# A minibinder at the surface of an endonuclease

The target is an endonuclease from Enterobacteriaceae.

Target sequence: MVTRYTKAWPEEVIRYINENITADFESGTLFRNGVKIEGSLVNPKPRQYLAFGCRINGKFRILKVHQVIFYLYHGKQAKLWIDHIDGDPLNNAISNLREVTKEQNQANMIPRKKTKSGYKGVHPRVDNKGFWATIRCNGKSHYLGQFNTAEEAAKAYDAASLELHGKYGHRNFS

Starting minibinder: MSKREEILEIMKKLGISQELFDKFMFKIHDFRENPDGGIDYEDFDDIFEEFFDNIIDSIPESDYGELLKFVALIMEMFEE

Structure prediction before any mutation:
Amino acid sequence: MVTRYTKAWPEEVIRYINENITADFESGTLFRNGVKIEGSLVNPKPRQYLAFGCRINGKFRILKVHQVIFYLYHGKQAKLWIDHIDGDPLNNAISNLREVTKEQNQANMIPRKKTKSGYKGVHPRVDNKGFWATIRCNGKSHYLGQFNTAEEAAKAYDAASLELHGKYGHRNFS
Amino acid sequence: MSKREEILEIMKKLGISQELFDKFMFKIHDFRENPDGGIDYEDFDDIFEEFFDNIIDSIPESDYGELLKFVALIMEMFEE
């Protein structure tokens, strides 16, 4: 079992925050050069958080209001997940934020997800105009193309699996 | 309006081609299905940031809210 620590921000992100962001810790509000940051809720419940976008050294970055509030208040980034005490991801007042224990942080990990198509390696296109297929071999994923039906994509997966995984691969059609 | 329809509208507004979107979704599924050491939802931010770097030069800061709406819609659709 592995404790997952929050990814440390690169130095340019830290510098951007220090130079451009201020906070009202009581309200949990951030300001970018004096202008309130409204933010957007991201992720499905129950793990939503308020986030905003910024451009740092030509690159787009997603920052989380609660993480920035915590950093500005404590002078250091939290090592573990920051919990909203009242469960409201819009309430980023510093008094509503706490860093979780190692045990709680490990319990927050997301389990693996199976495909929605019911076929291994087959995923529907967002425009509903077909399916695409992928196969994983030796730690790398390979794009197999797009297909009109899930069954066609699944057959392409199986052909690739026979070639790449051999007779011991788990295929969609025996 | 469905999540799929909203995603398609944002793609049209932001000039995101189907080809670029498909390459992005490939990375999302690959990451989700084969994580090293477990994941949380914050792990997807790197993938979204890399994807948006392909188009960010043409997008004014006033539209960054649309980028985050796009993130939210994709994550919700993906978890369904």
């Amino acid at each position: 079992m592995v404790t997952r620590y929050t990814k440390a921000w690169p130095e340019e992100v830290i510098r951007y925050i220090n130079e451009n962001i201020t906070a009202d810790f009581e309200s949990g509000t951030l300001f970018r050069n004096g202008v309130k940051i409204e933010g957007s809720l991201v992720n499905p419940k129950p793990r939503q958080y308020l986030a905003f976008g910024c451009r740092i050294n030509g690159k787009f970055r997603i920052l989380k209001v609660h993480q920035v509030i915590f950093y500005l208040y404590h002078g250091k980034q939290a090592k573990l997940w920051i919990d909203h005490i009242d469960g409201d991801p819009l309430n980023n007042a510093i008094s509503n934020l706490r860093e979780v224990t190692k045990e709680q942080n490990q319990a927050n990990m997301i389990p693996r997800k199976k495909t929605k198509s019911g076929y291994k390696g087959v995923h529907p296109r967002v425009d509903n105009k077909g399916f695409w297929a992928t196969i994983r071999c030796n730690g790398k994923s390979h794009y197999l193309g797009q297909f009109n039906t899930a069954e066609e994509a699944a057959k392409a997966y199986d052909a690739a699996s026979l070639e790449l995984h051999g007779k011991y691969g788990h295929r969609n059609f025996s | 309006m469905s999540k799929r329809e909203e995603i398609l509208e944002i793609m049209k507004k932001l000039g995101i081609s189907q080809e670029l979107f498909d390459k992005f979704m490939f990375k999302i599924h690959d990451f989700r299905e084969n994580p090293d050491g477990g994941i949380d939802y914050e792990d997807f931010d790197d993938i979204f940031e890399e994807f948006f770097d392909n188009i960010i030069d043409s997008i004014p800061e006033s539209d960054y809210g649309e980028l985050l709406k796009f993130v939210a819609l994709i994550m919700e659709m993906f978890e369904e």

All structures and binding effects described here come from computation, and none has been measured.

## The first two helices and their neighbors

Trial 1 changes R to K at position 4, L to V at 14, R to E at 32 and D to Q at 45. Binder R4 hydrogen-bonds to the backbone of target R125 and V126, R32 meets target I110 and P111, D45 pairs with target K64, and L14 has no lasting contact. The predicted effect is neutral for binding, so the start remains the running best. K4 and E32 only graze the target, but Q45 bonds to the target's I62 backbone and binder E42 takes over the K64 salt bridge, perhaps compensating.

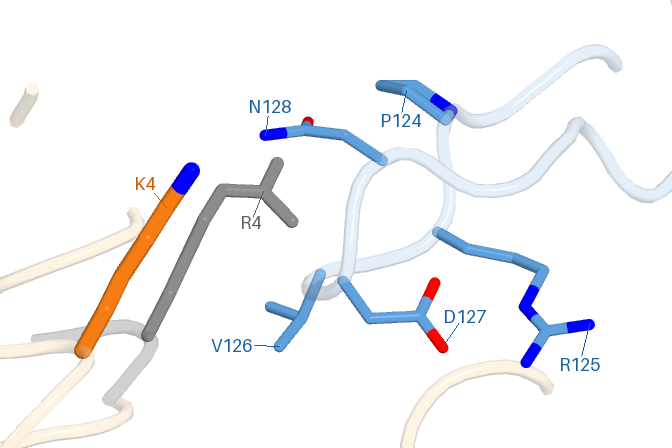
R to K at position 4 near target R125, V126 and N128, with the old side chain gray, the new one orange and target residues blue. Here and below, any dashes link polar atoms that lie close in one sampled model; the discussion ignores those that don't recur across predictions.

Trial 2 changes F to H at position 21, which rests on target V126, and D to H at 43, which pairs with target R4. Modelled affinity falls. Neither histidine holds a contact and the binder shifts, plausibly because it loses both a hydrophobic contact and a charge pair.

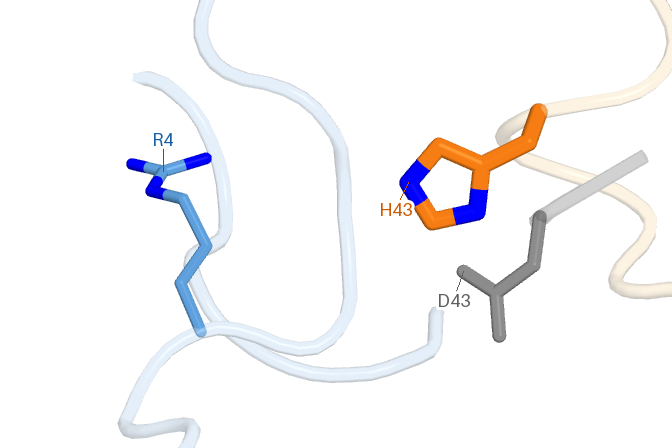
D to H at position 43 beside target R4.

Trial 3 changes D to N at position 30, N to A at 34, G to A at 65 and A to P at 72. D30 and N34 both engage target R136, while the other two skim target S40 to V42. The predicted verdict is an impaired binder. Both links to R136 disappear, and proline may also strain the fourth helix.

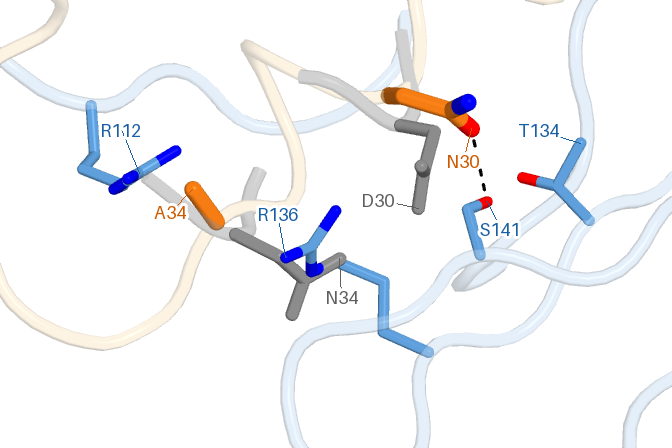
D to N at position 30 and N to A at 34, near target R136 and S141.

## The third helix and adjoining segments

Trial 4 changes Y to L at position 41 and F to K at 78. Y41 lies against target N43, P44, R47 and I110, and the F78 backbone bonds to target K113. The computed effect on binding is unfavorable. The binder moves, L41 settles among target V42, N43 and Y49, and K78 loses contact. Leucine may be too short to span the tyrosine's site.

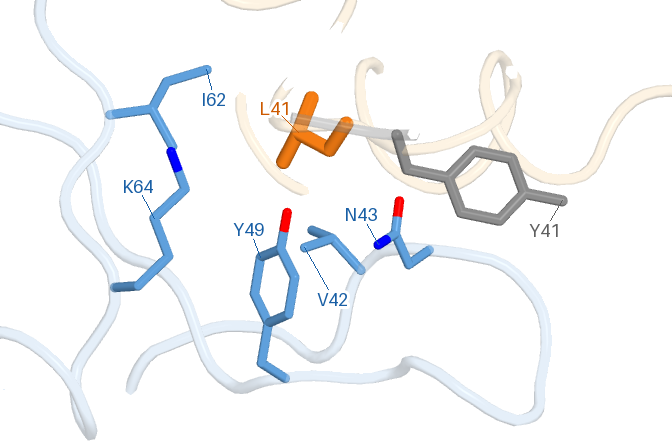
Y to L at position 41 near target V42, N43 and Y49, with the old binder overlaid on the new pose.

Trial 5 changes E to P at position 42, which hydrogen-bonds to target Q67, and L to E at 67, which touches target F60. With these edits, expected affinity drops. Proline gives up the hydrogen bond, and E67 sets a charge against an aromatic ring; either could be costly.

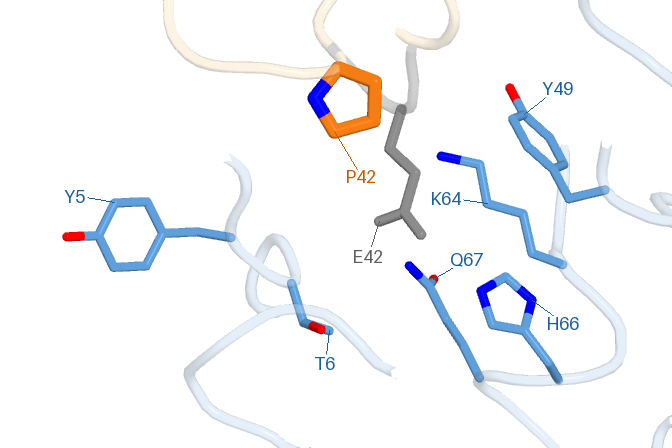
E to P at position 42 near target K64 and Q67.

Trial 6 changes F to Y at position 52, against target F60, and E to F at 80, which brushes target K113 and K116. The variant is predicted to be a severely impaired binder. No reliable placement emerges, so contacts cannot explain the loss, though an added hydroxyl might fit poorly beside F60.

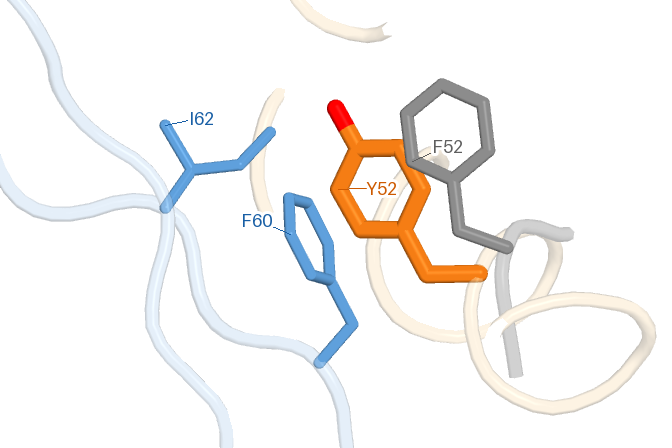
F to Y at position 52 near target F60 and I62, with the variant overlaid on the earlier pose.

Trial 7 changes R to E at position 32, beside target I110 and P111, and I to P at 39, which skims target R4 and I110. The edits are modelled as unfavorable for binding. E32 keeps only glancing contacts and P39 none. Since trial 1 tolerates E32, the proline or the combination is the likelier cause in this setting.

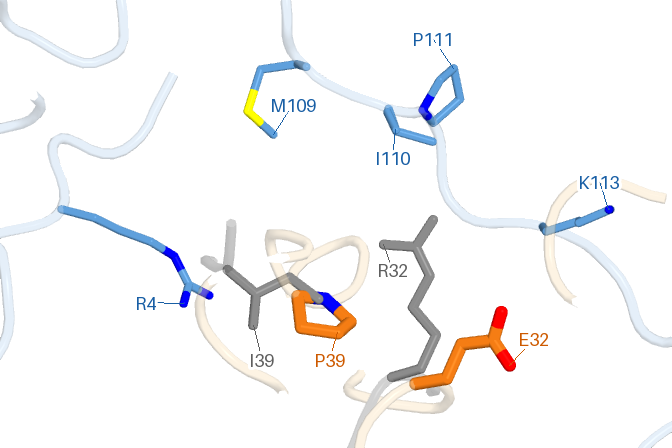
R to E at position 32 and I to P at 39, near target R4, I110, P111 and K113.

Trial 8 changes F to I at position 21, R to K at 32, G to L at 37 and D to Y at 53. F21 meets target V126, R32 target I110 and P111, and D53 target K59 and F60; G37 is free. Predicted affinity falls steeply. The variant has no dependable bound arrangement, leaving the cause unresolved.

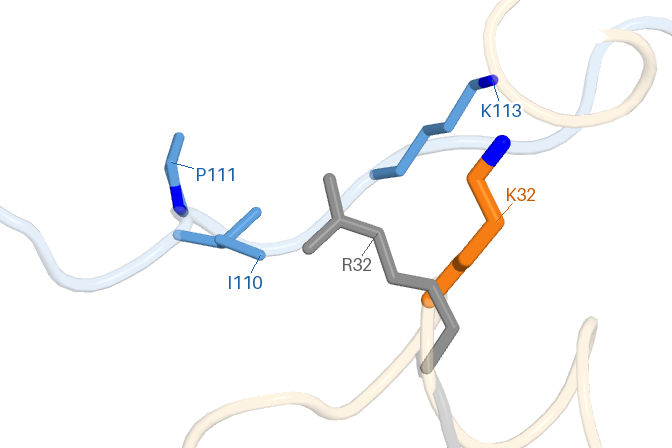
R to K at position 32 near target I110, P111 and K113, with the variant overlaid on the earlier pose.

Trial 9 changes R to M at position 4 and E to D at 49. Both originals hydrogen-bond to target backbone, R4 at R125 and V126, and E49 at I62. The computed verdict is a much weaker binder. Neither replacement keeps contact: methionine lacks arginine's hydrogen-bond donors, and aspartate probably cannot reach as far as glutamate.

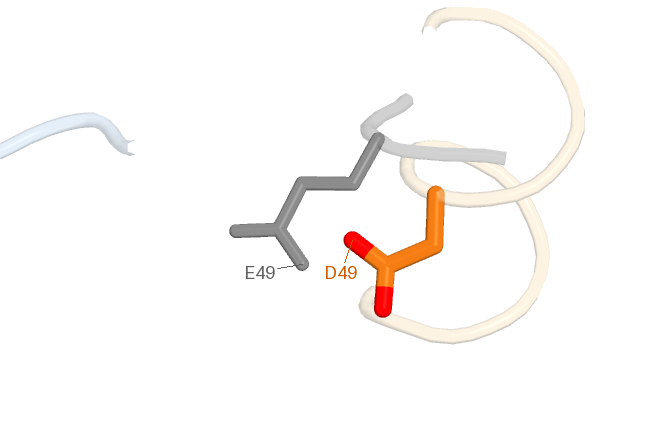
E to D at position 49, with the old binder overlaid on the new pose and no target residue near enough to draw.

Trial 10 changes S to T at position 17, D to G at 36, D to Q at 45 and I to L at 56. The first two make no lasting contact, D45 meets target I62 and K64, and I56 lies on target R55 and F60. The predicted effect is strongly unfavorable. L56 retains its neighbors and Q45 was tolerated earlier, so the contacts explain little; glycine might loosen the binder's loop.

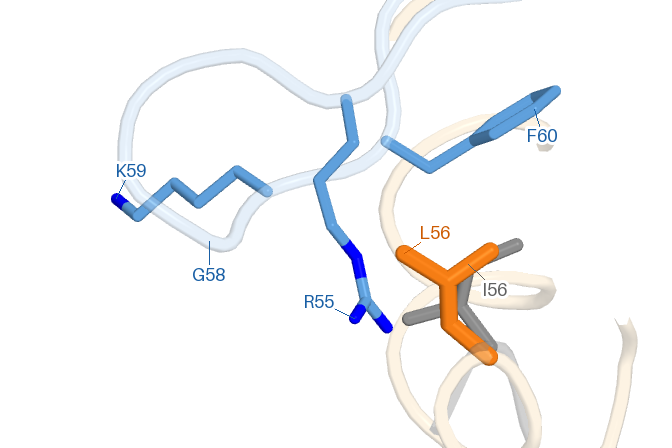
I to L at position 56 near target R55, K59 and F60.

## The fourth helix and the central loop

Trial 11 changes G to V at position 65 and A to D at 72, which lightly touch target S40 and target L41 and V42, respectively. Modelled affinity rises, and this variant becomes the running best. V65 remains peripheral, while D72 lies against target V42 and hydrogen-bonds to the N43 backbone. That bond is a plausible source of the gain, although the edits are not tested separately.

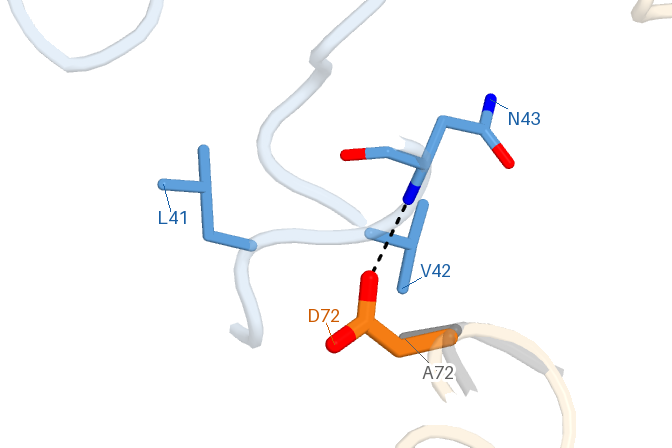
A to D at position 72 beside target L41, V42 and N43.

Trial 12 changes G to S at position 38, whose backbone bonds to target R4, and L to V at 68, nestled among target S40, A51, F52 and I62. The prediction is a greatly impaired binder. S38 turns to target M109 and V68 reaches only target F52, suggesting that valine underfills this site.

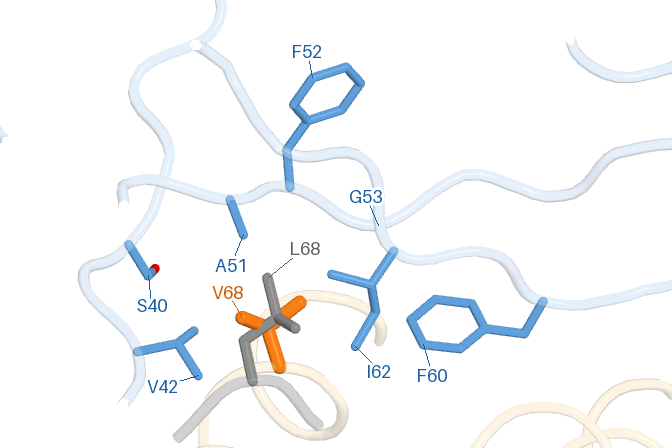
L to V at position 68 among target S40, A51, F52 and I62.

Trial 13 changes D to S at position 22, bonded to target Q146, and Y to L at 41, which touches target N43 and I110 and hydrogen-bonds to R47. The expected effect is unfavorable for binding. S22 keeps its bond and L41 its neighbors, but leucine cannot supply the R47 hydrogen bond. That may matter, as may the loss of binder D30's salt bridge to target R136.

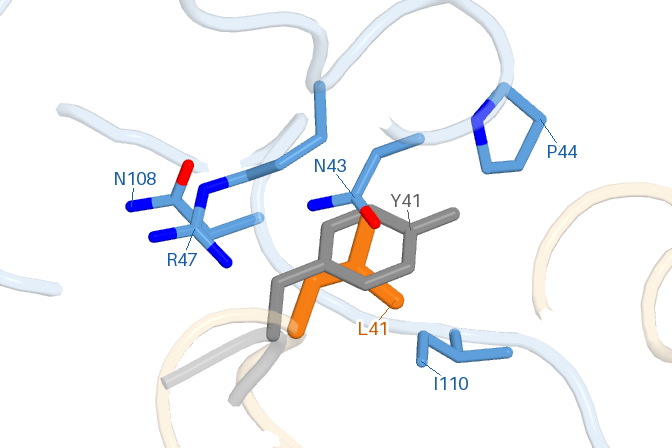
Y to L at position 41 near target N43, R47 and I110.

Trial 14 changes M to A at position 11, F to V at 21, E to T at 61 and L to F at 67. M11 grazes and F21 touches target V126, E61 pairs with target R32, and L67 meets target F60. Computed affinity drops sharply. No trustworthy complex forms; shrinking two hydrophobic residues while enlarging another could disturb the binder's own core.

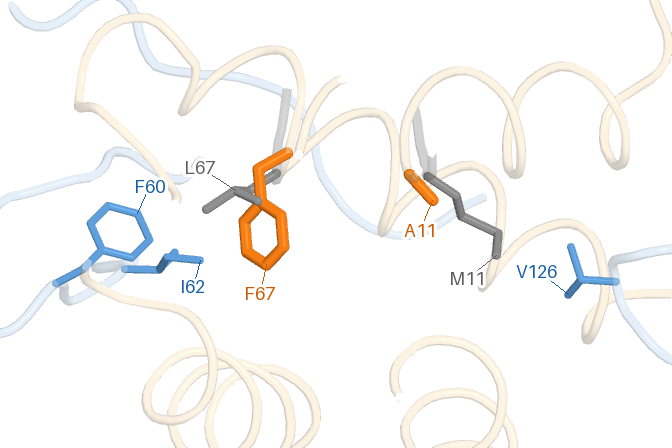
L to F at position 67 and M to A at 11, with target F60, I62 and V126.

Trial 15 changes R to Y at position 4, F to V at 26, D to E at 40 and Y to R at 64. R4 holds the target's V126 loop, F26 its W132 to Y143 surface, D40 its W81 and K102, and Y64 its G53, C54 and F60. The predicted verdict is a far poorer binder. No convincing placement is found, perhaps because several anchors change at once.

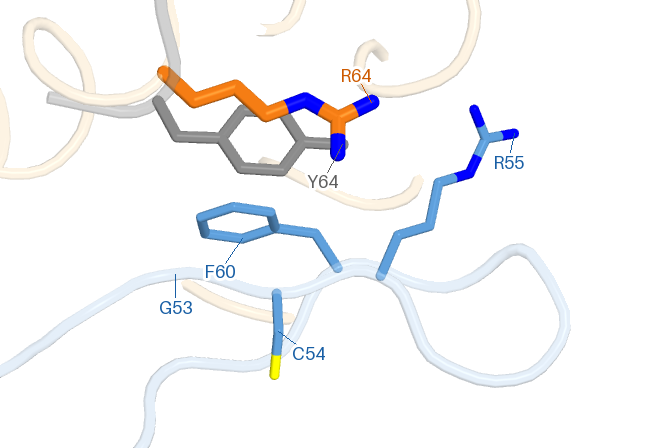
Y to R at position 64 near target G53, C54 and F60, with the variant overlaid on the earlier pose.

Trial 16 changes G to P at position 37, D to Y at 40, D to S at 53 and E to K at 76. G37 is free, D40 meets target W81 and K102, D53 target K59 and F60, and E76 target P44. The modelled effect is favorable for binding, and all four edits enter the running best. Y40 now lies against target R4, N108 and M109, K76 adds target N43, and S53 preserves the old contacts. The aromatic ring may fill space while P37 stiffens the loop, but neither can be credited alone.

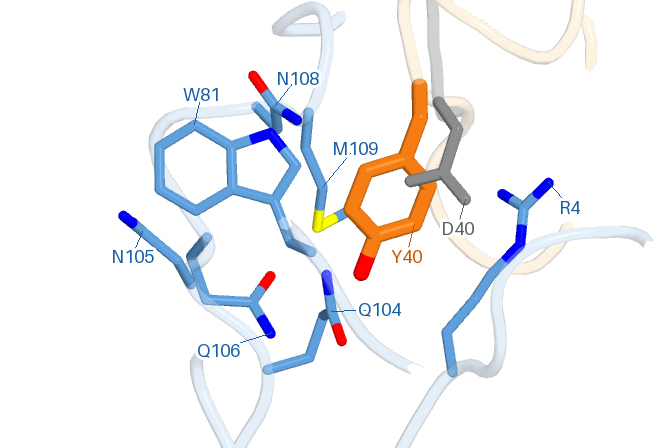
D to Y at position 40 near target R4, W81, N108 and M109.

Trial 17 changes F to W at position 21, on target V126, and M to F at 75, on target N43. Predicted affinity declines steeply. W21 keeps its partner, but F75 moves to target V42 and P44, and binder Y41 loses target N43 and R47. The added bulk may crowd the tyrosine out.

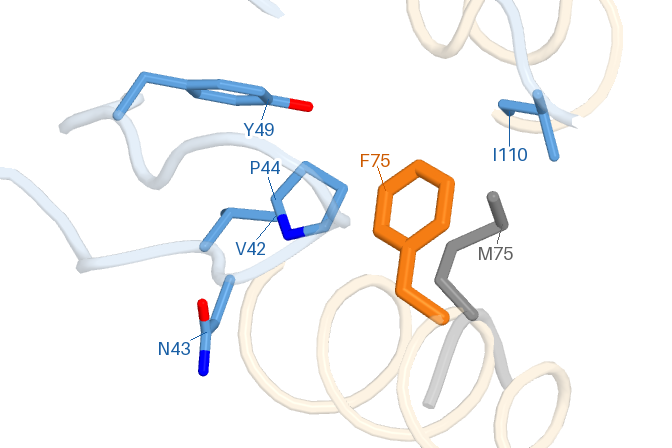
M to F at position 75 near target V42, N43 and P44.

Trial 18 changes R to K at position 4, I to P at 39, Y to L at 41 and E to D at 42. R4 holds the target's V126 loop, I39 its I110 backbone and Y41 its N43 to R47 stretch, while E42 skims target K64 and Q67. The computed verdict is a roughly equivalent binder, and the running best stands. K4 still touches target V126, and P39 and L41 form backbone bonds with target Y5. This different attachment may offset the lost contacts, including those of binder Y40 with target N108 and M109.

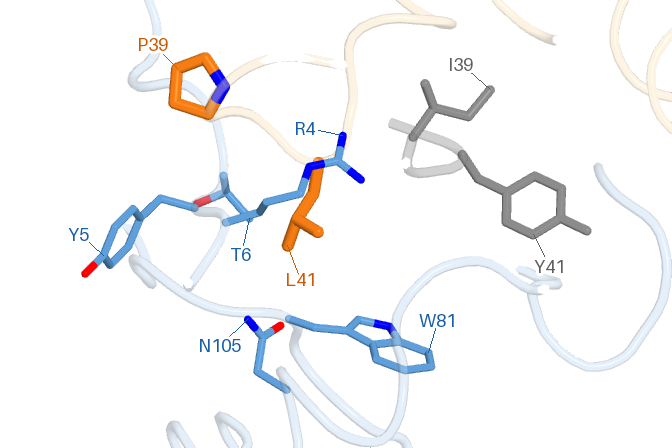
Y to L at position 41 and I to P at 39 near target R4, Y5 and W81, with the old binder overlaid on the new pose.

## The whole interface

The best design overall comes from trial 16 and carries P37, Y40, S53, V65, D72 and K76. It is predicted to bind far better than the start, with a confidently modelled interface.

Final sequence: MSKREEILEIMKKLGISQELFDKFMFKIHDFRENPDPGIYYEDFDDIFEEFFSNIIDSIPESDYVELLKFVDLIMKMFEE

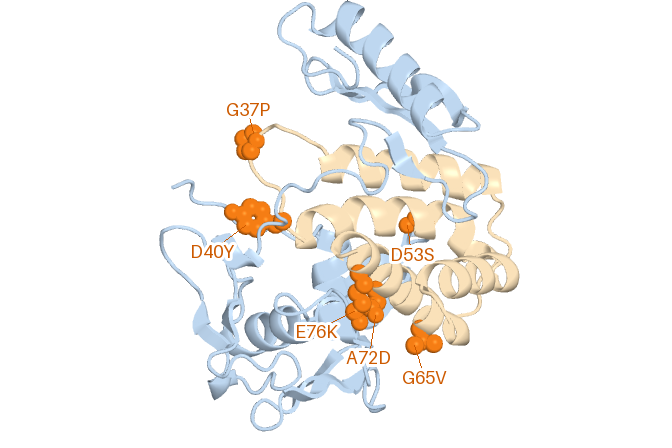
The final complex, with the target pale blue, the binder pale orange and side chains that differ from the start as orange spheres.

The predictions favor hydrophobic cover for the target's F60 and I62 region, supplied by binder F52, I56, Y64, L67 and L68. They also favor phenylalanine at binder position 21 against target V126 and at 26 against target W132, with tyrosines at 40 and 41 beside the target's N108 to I110 and N43 to R47 stretches.

Around these, the models favor acidic binder residues at 43, 45, 46 and 57, facing target R4, K64, K7 and R55. Exposed target backbone suits a long basic residue at binder position 4, glutamate at 49 and aspartate at 72, while D30 and N34 serve target S141 and R136.

Because every trial combines edits, the cautions are inferences. The predictions argue against replacing binder F21, shortening E49 or L68, charging position 67 or adding bulk at 75, and against leucine at 41 unless the neighboring loop finds another attachment.